Student: The target is an ASCH domain-containing protein from Alphaproteobacteria, possibly just one domain of it: MVAYSFKSQFEEPIVAREKRQTVRGFRKRHAYPGEPIQLYVGMRTRKCRKILTPDPICVDLRHVLISFDPTSINIIAAIEVDGRALGFSETHEFALRDGFGPNDPEAVRRMGQFWLKNHGSETFAGVVIRWKDV

The starting design is a 70-residue minibinder: SPDEAALRAFAAKVKRANLSINEAIRASWRFLLRNGFRILALEEGPDRLTFEVRSPSGKRYRLRVRVRRR

This is the structural model for those sequences.
């Protein structure tokens, strides 16, 4: 059983089914398509709580590379999924699925700001995990 | 093995190209995925990258590529 922890700001978007994916670094085990995943706020704290019940199902696990230019308008220079660079609108939809919408034309910039604050501007290499309701 | 030979040839190509760390990450990422490898881990060092990968046949390999010092 694979679990992912989220900052509290993402709980509401996840409940609303606006956030349907997460980008993570490499670890021993990620969820594979068909496996249930557990989504928590504050995992490994006394305030830990599950976000969705029943556990959603992983539908996608892809390699992702995110490049940054902190001086650009969108901060994110490129997103590559499974070795293919995303176009402009695909990058926007990626940000929306990652919980930086809804209805925000600056979703990519908001995702970039979040990444700079939390991870810095070095190229990020990892995976994206997408889920759906049971 | 053909997979090991392909990885060695790629590493030699990157070494000759004297790539920055970001250029090397992108080149290695594209090479590995286009050739059917799954990337399991990436360790960044001051003068090299180490990828842990699984080949299409299921075997694990380490790909080490040199990068231009930061």
């Amino acid at each position: 059983m694979v679990a992912y922890s989220f900052k509290s700001q993402f709980e509401e978007p996840i409940v609303a089914r606006e956030k349907r994916q997460t980008v993570r670094g490499f670890r021993k085990r990620h969820a594979y398509p068909g496996e249930p995943i557990q989504l928590y706020v504050g995992m490994r704290t006394r305030k830990c709580r599950k976000i969705l019940t029943p556990d959603p199902i992983c539908v996608d696990l892809r390699h992702v590379l995110i490049s940054f230019d902190p001086t650009s308008i969108n901060i994110i220079a490129a997103i590559e999924v499974d070795g293919r660079a995303l176009g402009f609108s695909e990058t926007h939809e990626f940000a929306l699925r990652d919980g930086f919408g809804p209805n925000d034309p600056e979703a990519v910039r908001r995702m970039g700001q979040f990444w700079l604050k939390n991870h810095g501007s070095e190229t990020f290499a990892g995976v994206v995990i997408r889920w759906k309701d049971v | 093995s053909p997979d090991e030979a392909a990885l060695r040839a790629f590493a030699a190509k990157v070494k000759r190209a004297n790539l920055s760390i970001n250029e090397a990450i992108r080149a290695s990422w594209r090479f590995l995925l286009r050739n059917g490898f799954r990337i399991l881990a990436l360790e960044e060092g001051p003068d090299r990258l180490t990828f842990e990968v699984r080949s299409p046949s299921g075997k694990r390999y380490r790909l080490r590529v040199r990068v231009r010092r930061r």

Where do they meet?

Tutor: The target offers strand residues His63, Leu65, Ser67 and Glu80, along with loop residues including Phe26, Arg27, Lys28, Tyr32, Asp82, Glu122, Thr123 and Ala125. The binder faces them with its second helix and first strand. All structures and outcomes here come from a structure prediction model rather than measurement, so real binding may differ. Each step is compared with the reference, the best design so far.

Student: The first step is Arg26Tyr, in the binder's second helix. The arginine rests against target Leu65 and forms a salt bridge with Glu80. What happens?

Tutor: Predicted binding is weaker, and the start remains the reference. The model cannot place this variant with confidence, so its contacts are unknown. Tyrosine is uncharged, and losing the attraction to Glu80 is a plausible cause.

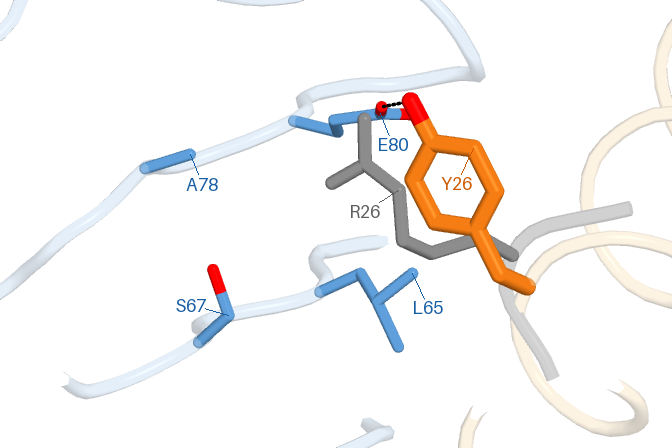
Arg26Tyr near target Leu65 and Glu80, with the old side chain in gray, the new one in orange and target residues in blue. Here and below, any dashes link polar atoms that lie close in one sampled model; the description keeps to bonds found in a majority of the models.

Student: What about Ala41Arg, in the binder's first strand? The alanine only grazes target Phe26.

Tutor: Predicted binding is about the same, so alanine stays. Arginine also just brushes Phe26, apparently finding no partner for its charge.

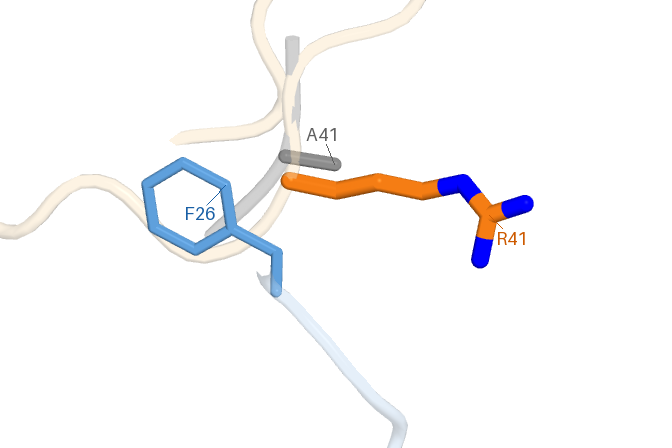
Ala41Arg beside target Phe26.

Student: Next door, binder Leu42 lightly touches target Phe26 and Ala125. How does Leu42Phe fare?

Tutor: It is expected to hurt and is not kept. No reliable arrangement of the complex emerges. A rigid ring may fit poorly where leucine sits, but that is a guess.

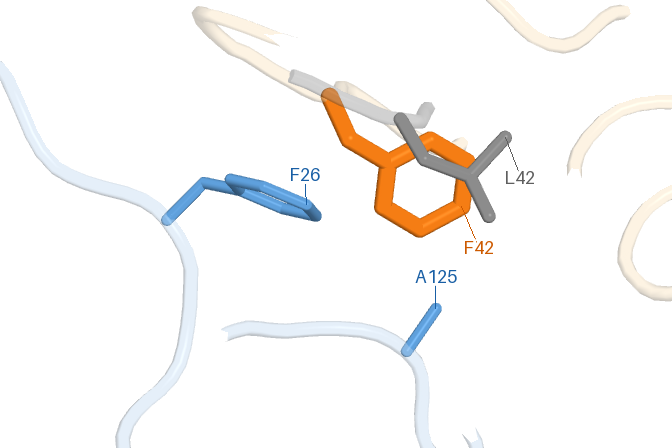
Leu42Phe with target Phe26 and Ala125.

Student: In the second helix, binder Asn22 hydrogen-bonds to target Thr123. What does Asn22His do?

Tutor: The model sees no real difference, and the reference keeps asparagine. Histidine retains a hydrogen bond to Thr123 and also leans against it. Both side chains can donate and accept hydrogen bonds, which probably lets one stand in for the other.

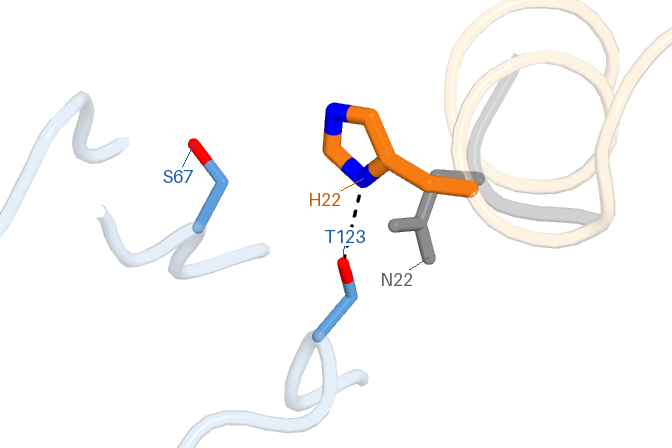
Asn22His with target Ser67 and Thr123.

Student: Phe51Trp lies in the binder's second strand, where the phenylalanine has no lasting contact with the target. Does it matter?

Tutor: It is predicted to boost binding greatly, and it becomes the reference. Tryptophan itself only skims target Ala125, but the second helix's contacts change. Binder Ile21 now lies against Glu122, and Asn22 nestles against Thr123, trading its earlier hydrogen bond for one to that residue's backbone. Meanwhile binder Ile25 loses target Leu65, and Trp29 loses Phe26. The larger ring may act indirectly, adjusting how the binder presents its helix.

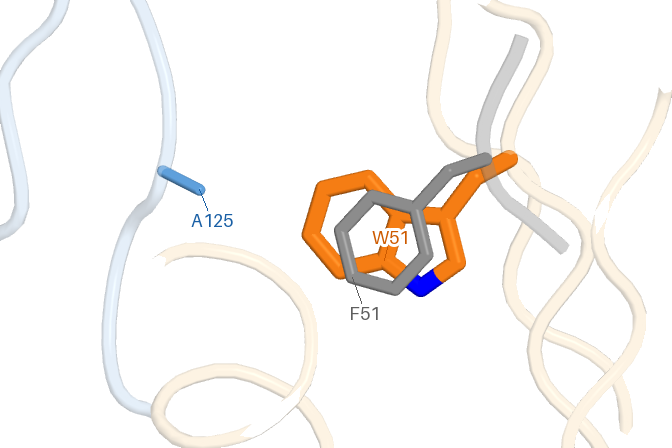
Phe51Trp near target Ala125.

Student: With Trp51 in place, consider Leu40Met in the first strand. The leucine makes glancing contact with target Phe26 and Arg27.

Tutor: That change is computed to be neutral and is left out. Methionine brushes the same residues, as one might expect from a hydrophobic side chain of similar size. Binder Arg38 loses its hydrogen bond to target Tyr32, at no evident cost.

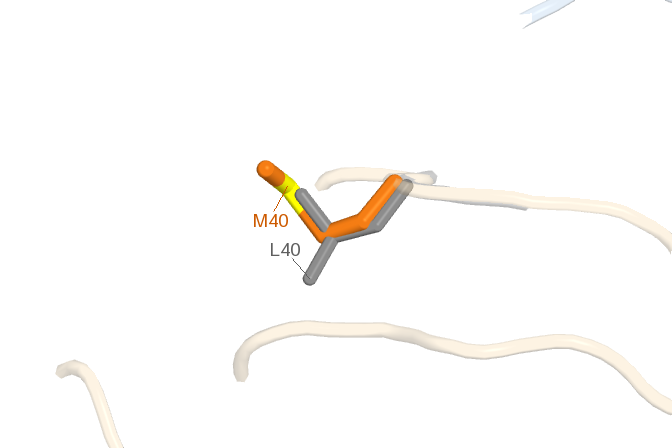
Leu40Met, with no target residue close enough to be drawn.

Student: Binder Arg30, in the second helix, forms a salt bridge with target Glu80. What comes of Arg30Glu?

Tutor: The design is far less likely to bind, by the model, so arginine stays. The glutamate sits close to Glu80, and repulsion probably replaces attraction. Binder Trp29 also loses contact with target Val81 and Asp82. A new hydrogen bond from binder Arg26 to Ser67 does not make up the difference.

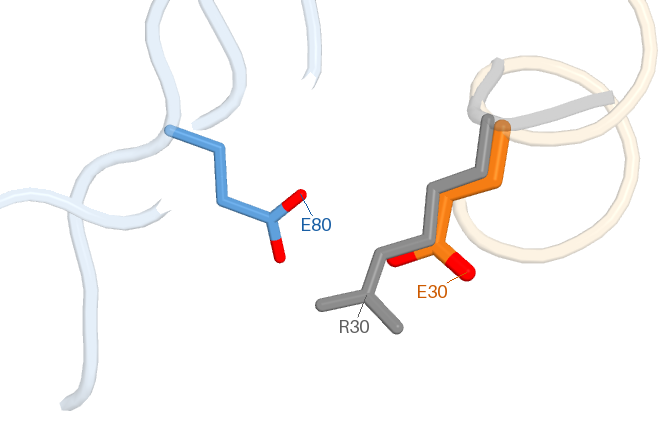
Arg30Glu next to target Glu80.

Student: And Arg30Ala, at that same partner of Glu80?

Tutor: Predicted binding is again much weaker, and the change is dropped. The model has no trustworthy placement for this binder. Since alanine carries no charge, repulsion cannot be the whole story at this position: the arginine itself seems to supply something important.

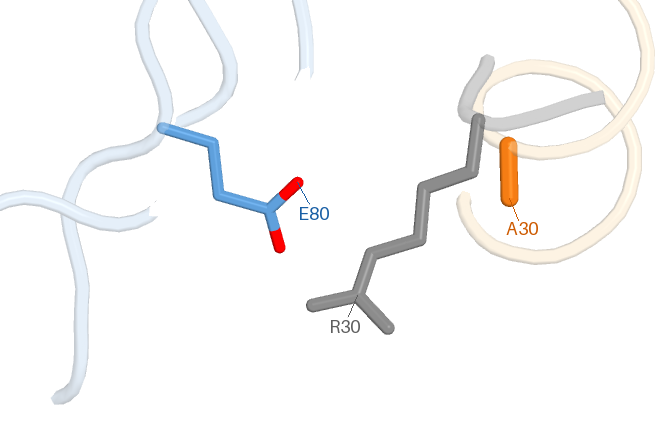
Arg30Ala next to target Glu80.

Student: Binder Asn22 now sits against target Thr123 and hydrogen-bonds to its backbone. What about Asn22Gly?

Tutor: It is expected to hurt badly, so the reference stands. Glycine hardly reaches Thr123, and binder Ile25 loses its contact with Glu122. Histidine was tolerated here in the starting design, which suggests a need for a side chain that reaches this target loop. Glycine's flexibility may also loosen the helix.

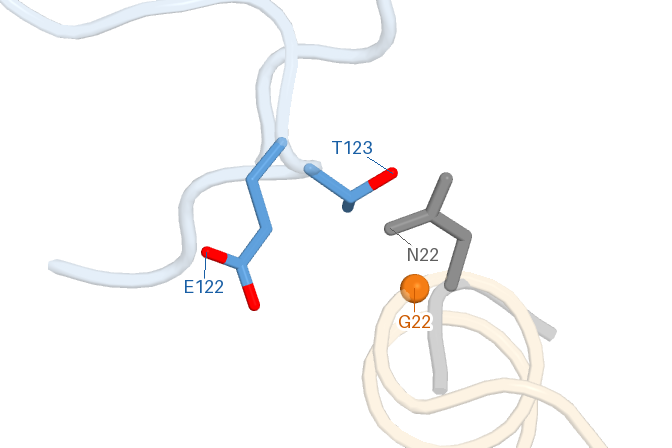
Asn22Gly with target Glu122 and Thr123.

Student: Pro2Ala is in the binder's first helix, where the proline makes no regular contact with the target. Any effect?

Tutor: Predicted binding is essentially unchanged, and proline stays. Alanine does not engage the target either, so this position probably has little say in the interface.

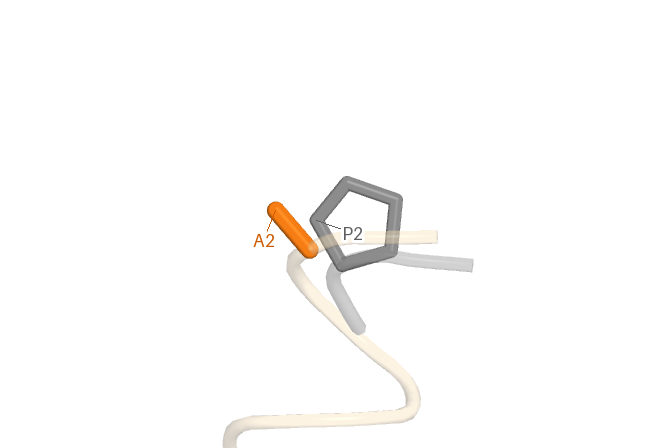
Pro2Ala, with no target residue near enough to show.

Student: Then Trp29Ser, in the second helix. In the reference, this tryptophan spreads over target His63, Val64, Leu65, Glu80, Val81, Asp82 and Gly83.

Tutor: The change is computed to be favorable, and it joins Trp51 in the new reference. Serine only grazes Leu65 and Ala125. Binder Ile39 loses both its packing and its backbone hydrogen bond with His63, Leu42 loses its packing against Phe26, and binder Arg60 comes near the like-charged target Lys28. These contacts do not explain the gain. Perhaps the bulky ring was an awkward fit; a broad contact need not be a good one.

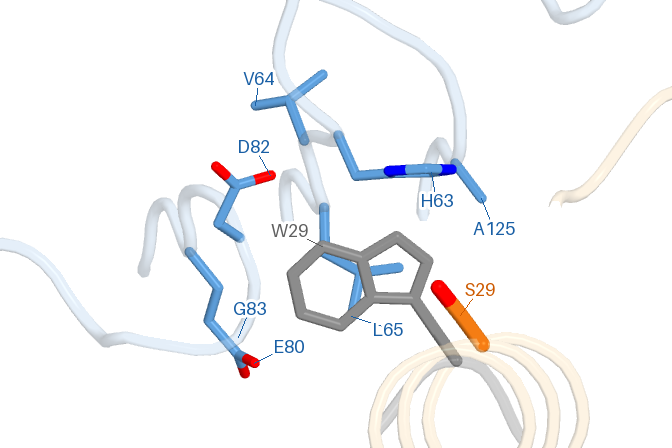
Trp29Ser with target residues including His63, Leu65, Glu80 and Asp82.

Student: Binder Leu40 now lightly touches target Phe26, Arg27 and Lys28. How does Leu40Pro do?

Tutor: It is predicted to diminish binding and is set aside. Proline presses against Phe26, but the binder shifts on the target. Binder Ile25 gains contact with Phe26, while Asn22 and Arg26 form a hydrogen bond and a salt bridge, respectively, with Glu122. In exchange, Ile21 leaves Glu122 and Asn22 loses its hold on Thr123. Proline restricts the backbone and lacks an amide hydrogen, so it may distort the strand and unseat the binder.

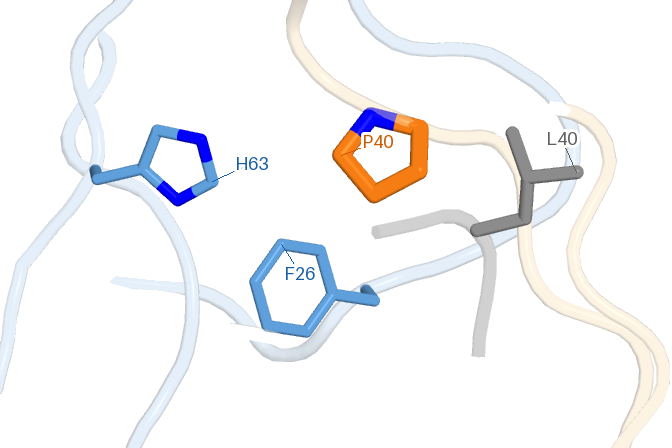
Leu40Pro with target Phe26 and His63.

Student: In the same strand, binder Arg38 lies against target Tyr32 and hydrogen-bonds to it. What does Arg38Ile do?

Tutor: By the model, the design is about as likely to bind as before, and the reference is unchanged. Isoleucine has no consistent target contact, so the Tyr32 interaction looks dispensable. That agrees with Leu40Met, where the same hydrogen bond vanished harmlessly.

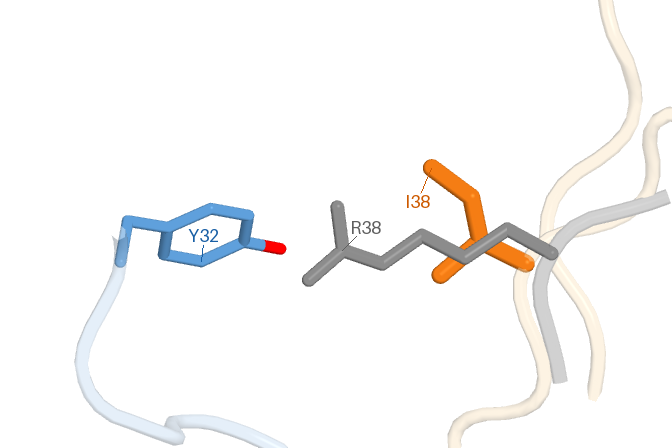
Arg38Ile near target Tyr32.

Student: What about Arg30Lys, again at the binder's salt bridge to target Glu80?

Tutor: It is computed to be strongly unfavorable, so Arg30 remains. Yet lysine still bridges to Glu80 and also touches Leu65. Binder Arg26 gains a salt bridge to Glu80 and Leu40 settles against Lys28, while Ile25 loses Thr123. The contacts alone hardly account for so large a drop. With glutamate, alanine and lysine all faring poorly, I infer that arginine's reach and flat, hydrogen-bonding guanidinium group matter beyond its charge.

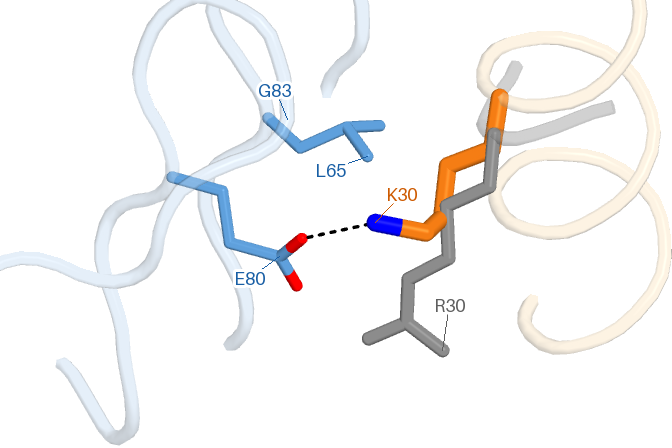
Arg30Lys with target Leu65, Glu80 and Gly83.

Student: Binder Glu44, in the first strand, sits near the similarly charged target Glu122. What is the result of Glu44Tyr?

Tutor: Predicted binding is weaker, and glutamate stays. Tyrosine removes the pairing of like charges but makes only faint contact with Glu122 and Thr123. Why that costs anything is unclear from the contacts. An apparent repulsion is not always worth removing.

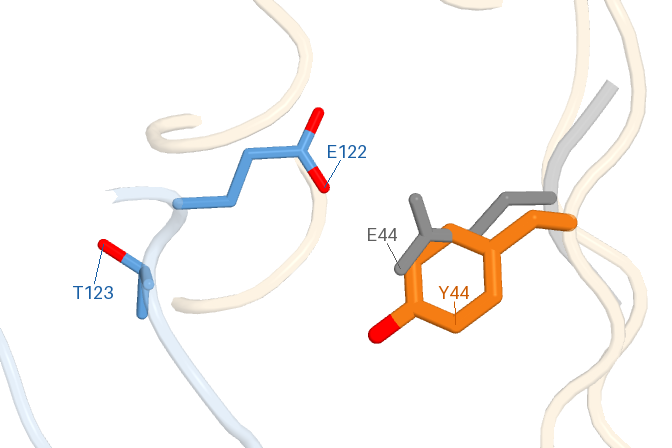
Glu44Tyr with target Glu122 and Thr123.

Student: And Leu40Tyr? The binder's leucine still just skims target Phe26, Arg27 and Lys28.

Tutor: This change is expected to help, and it becomes the reference. The backbone of Tyr40 hydrogen-bonds to the backbone of Arg27, and the residue packs against Lys28. An aromatic ring can lie along the hydrocarbon part of a lysine, which may hold the strand close enough for the backbones to pair. Methionine did not make these contacts, and proline lacks the amide hydrogen often used in such pairing.

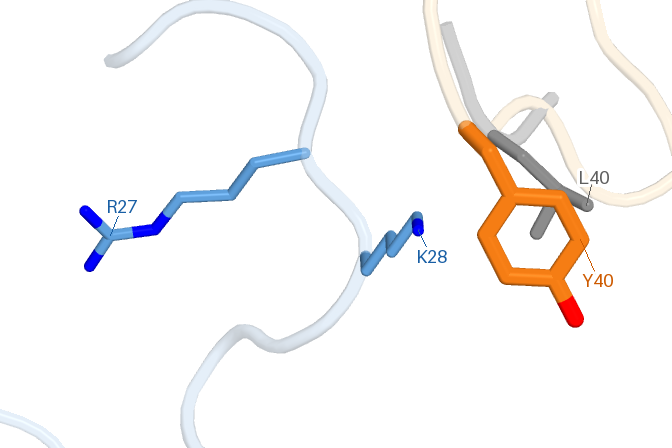
Leu40Tyr with target Arg27 and Lys28.

Student: Which design is best overall?

Tutor: The one combining Phe51Trp, Trp29Ser and Leu40Tyr. Its interface is modelled with confidence, and its predicted binding is far stronger than the start's. Its sequence is: SPDEAALRAFAAKVKRANLSINEAIRASSRFLLRNGFRIYALEEGPDRLTWEVRSPSGKRYRLRVRVRRR

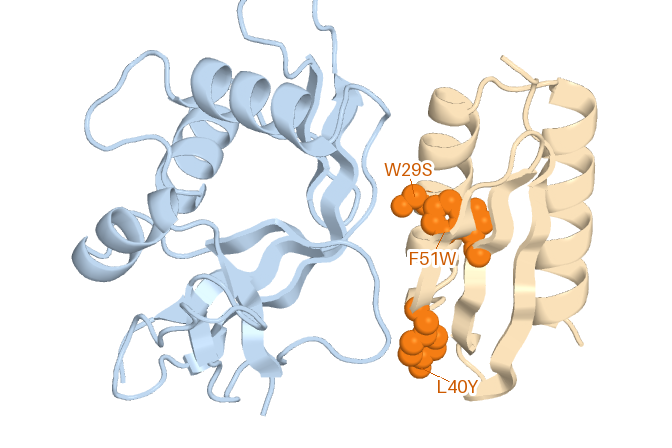
The whole final complex, with the target in pale blue, the binder in pale orange and side chains that differ from the start as orange spheres.

Student: So what does this target want from a binder?

Tutor: The predictions favor a helix held at both target Glu80 and the Glu122–Thr123 loop. Glu80 calls specifically for arginine at binder position 30. Thr123 suits a hydrogen-bonding side chain at 22, such as asparagine, and arginine at 26, which also bonds to it in the final design. Hydrophobic Ile21 and Ile25 rest on that loop, Leu33 covers target His63 and Asp82, and Ile39 meets Phe26, though these were never varied.

The model also prefers small serine to tryptophan at 29, beside target Leu65; tyrosine at 40, against Arg27 and Lys28; and tryptophan at 51, despite its slight direct contact. Binder positions 2, 38 and 41 tolerate the changes tried. The predictions argue against glutamate, alanine or even lysine at 30, glycine at 22, proline at 40, and the aromatic replacements tried at 26, 42 and 44.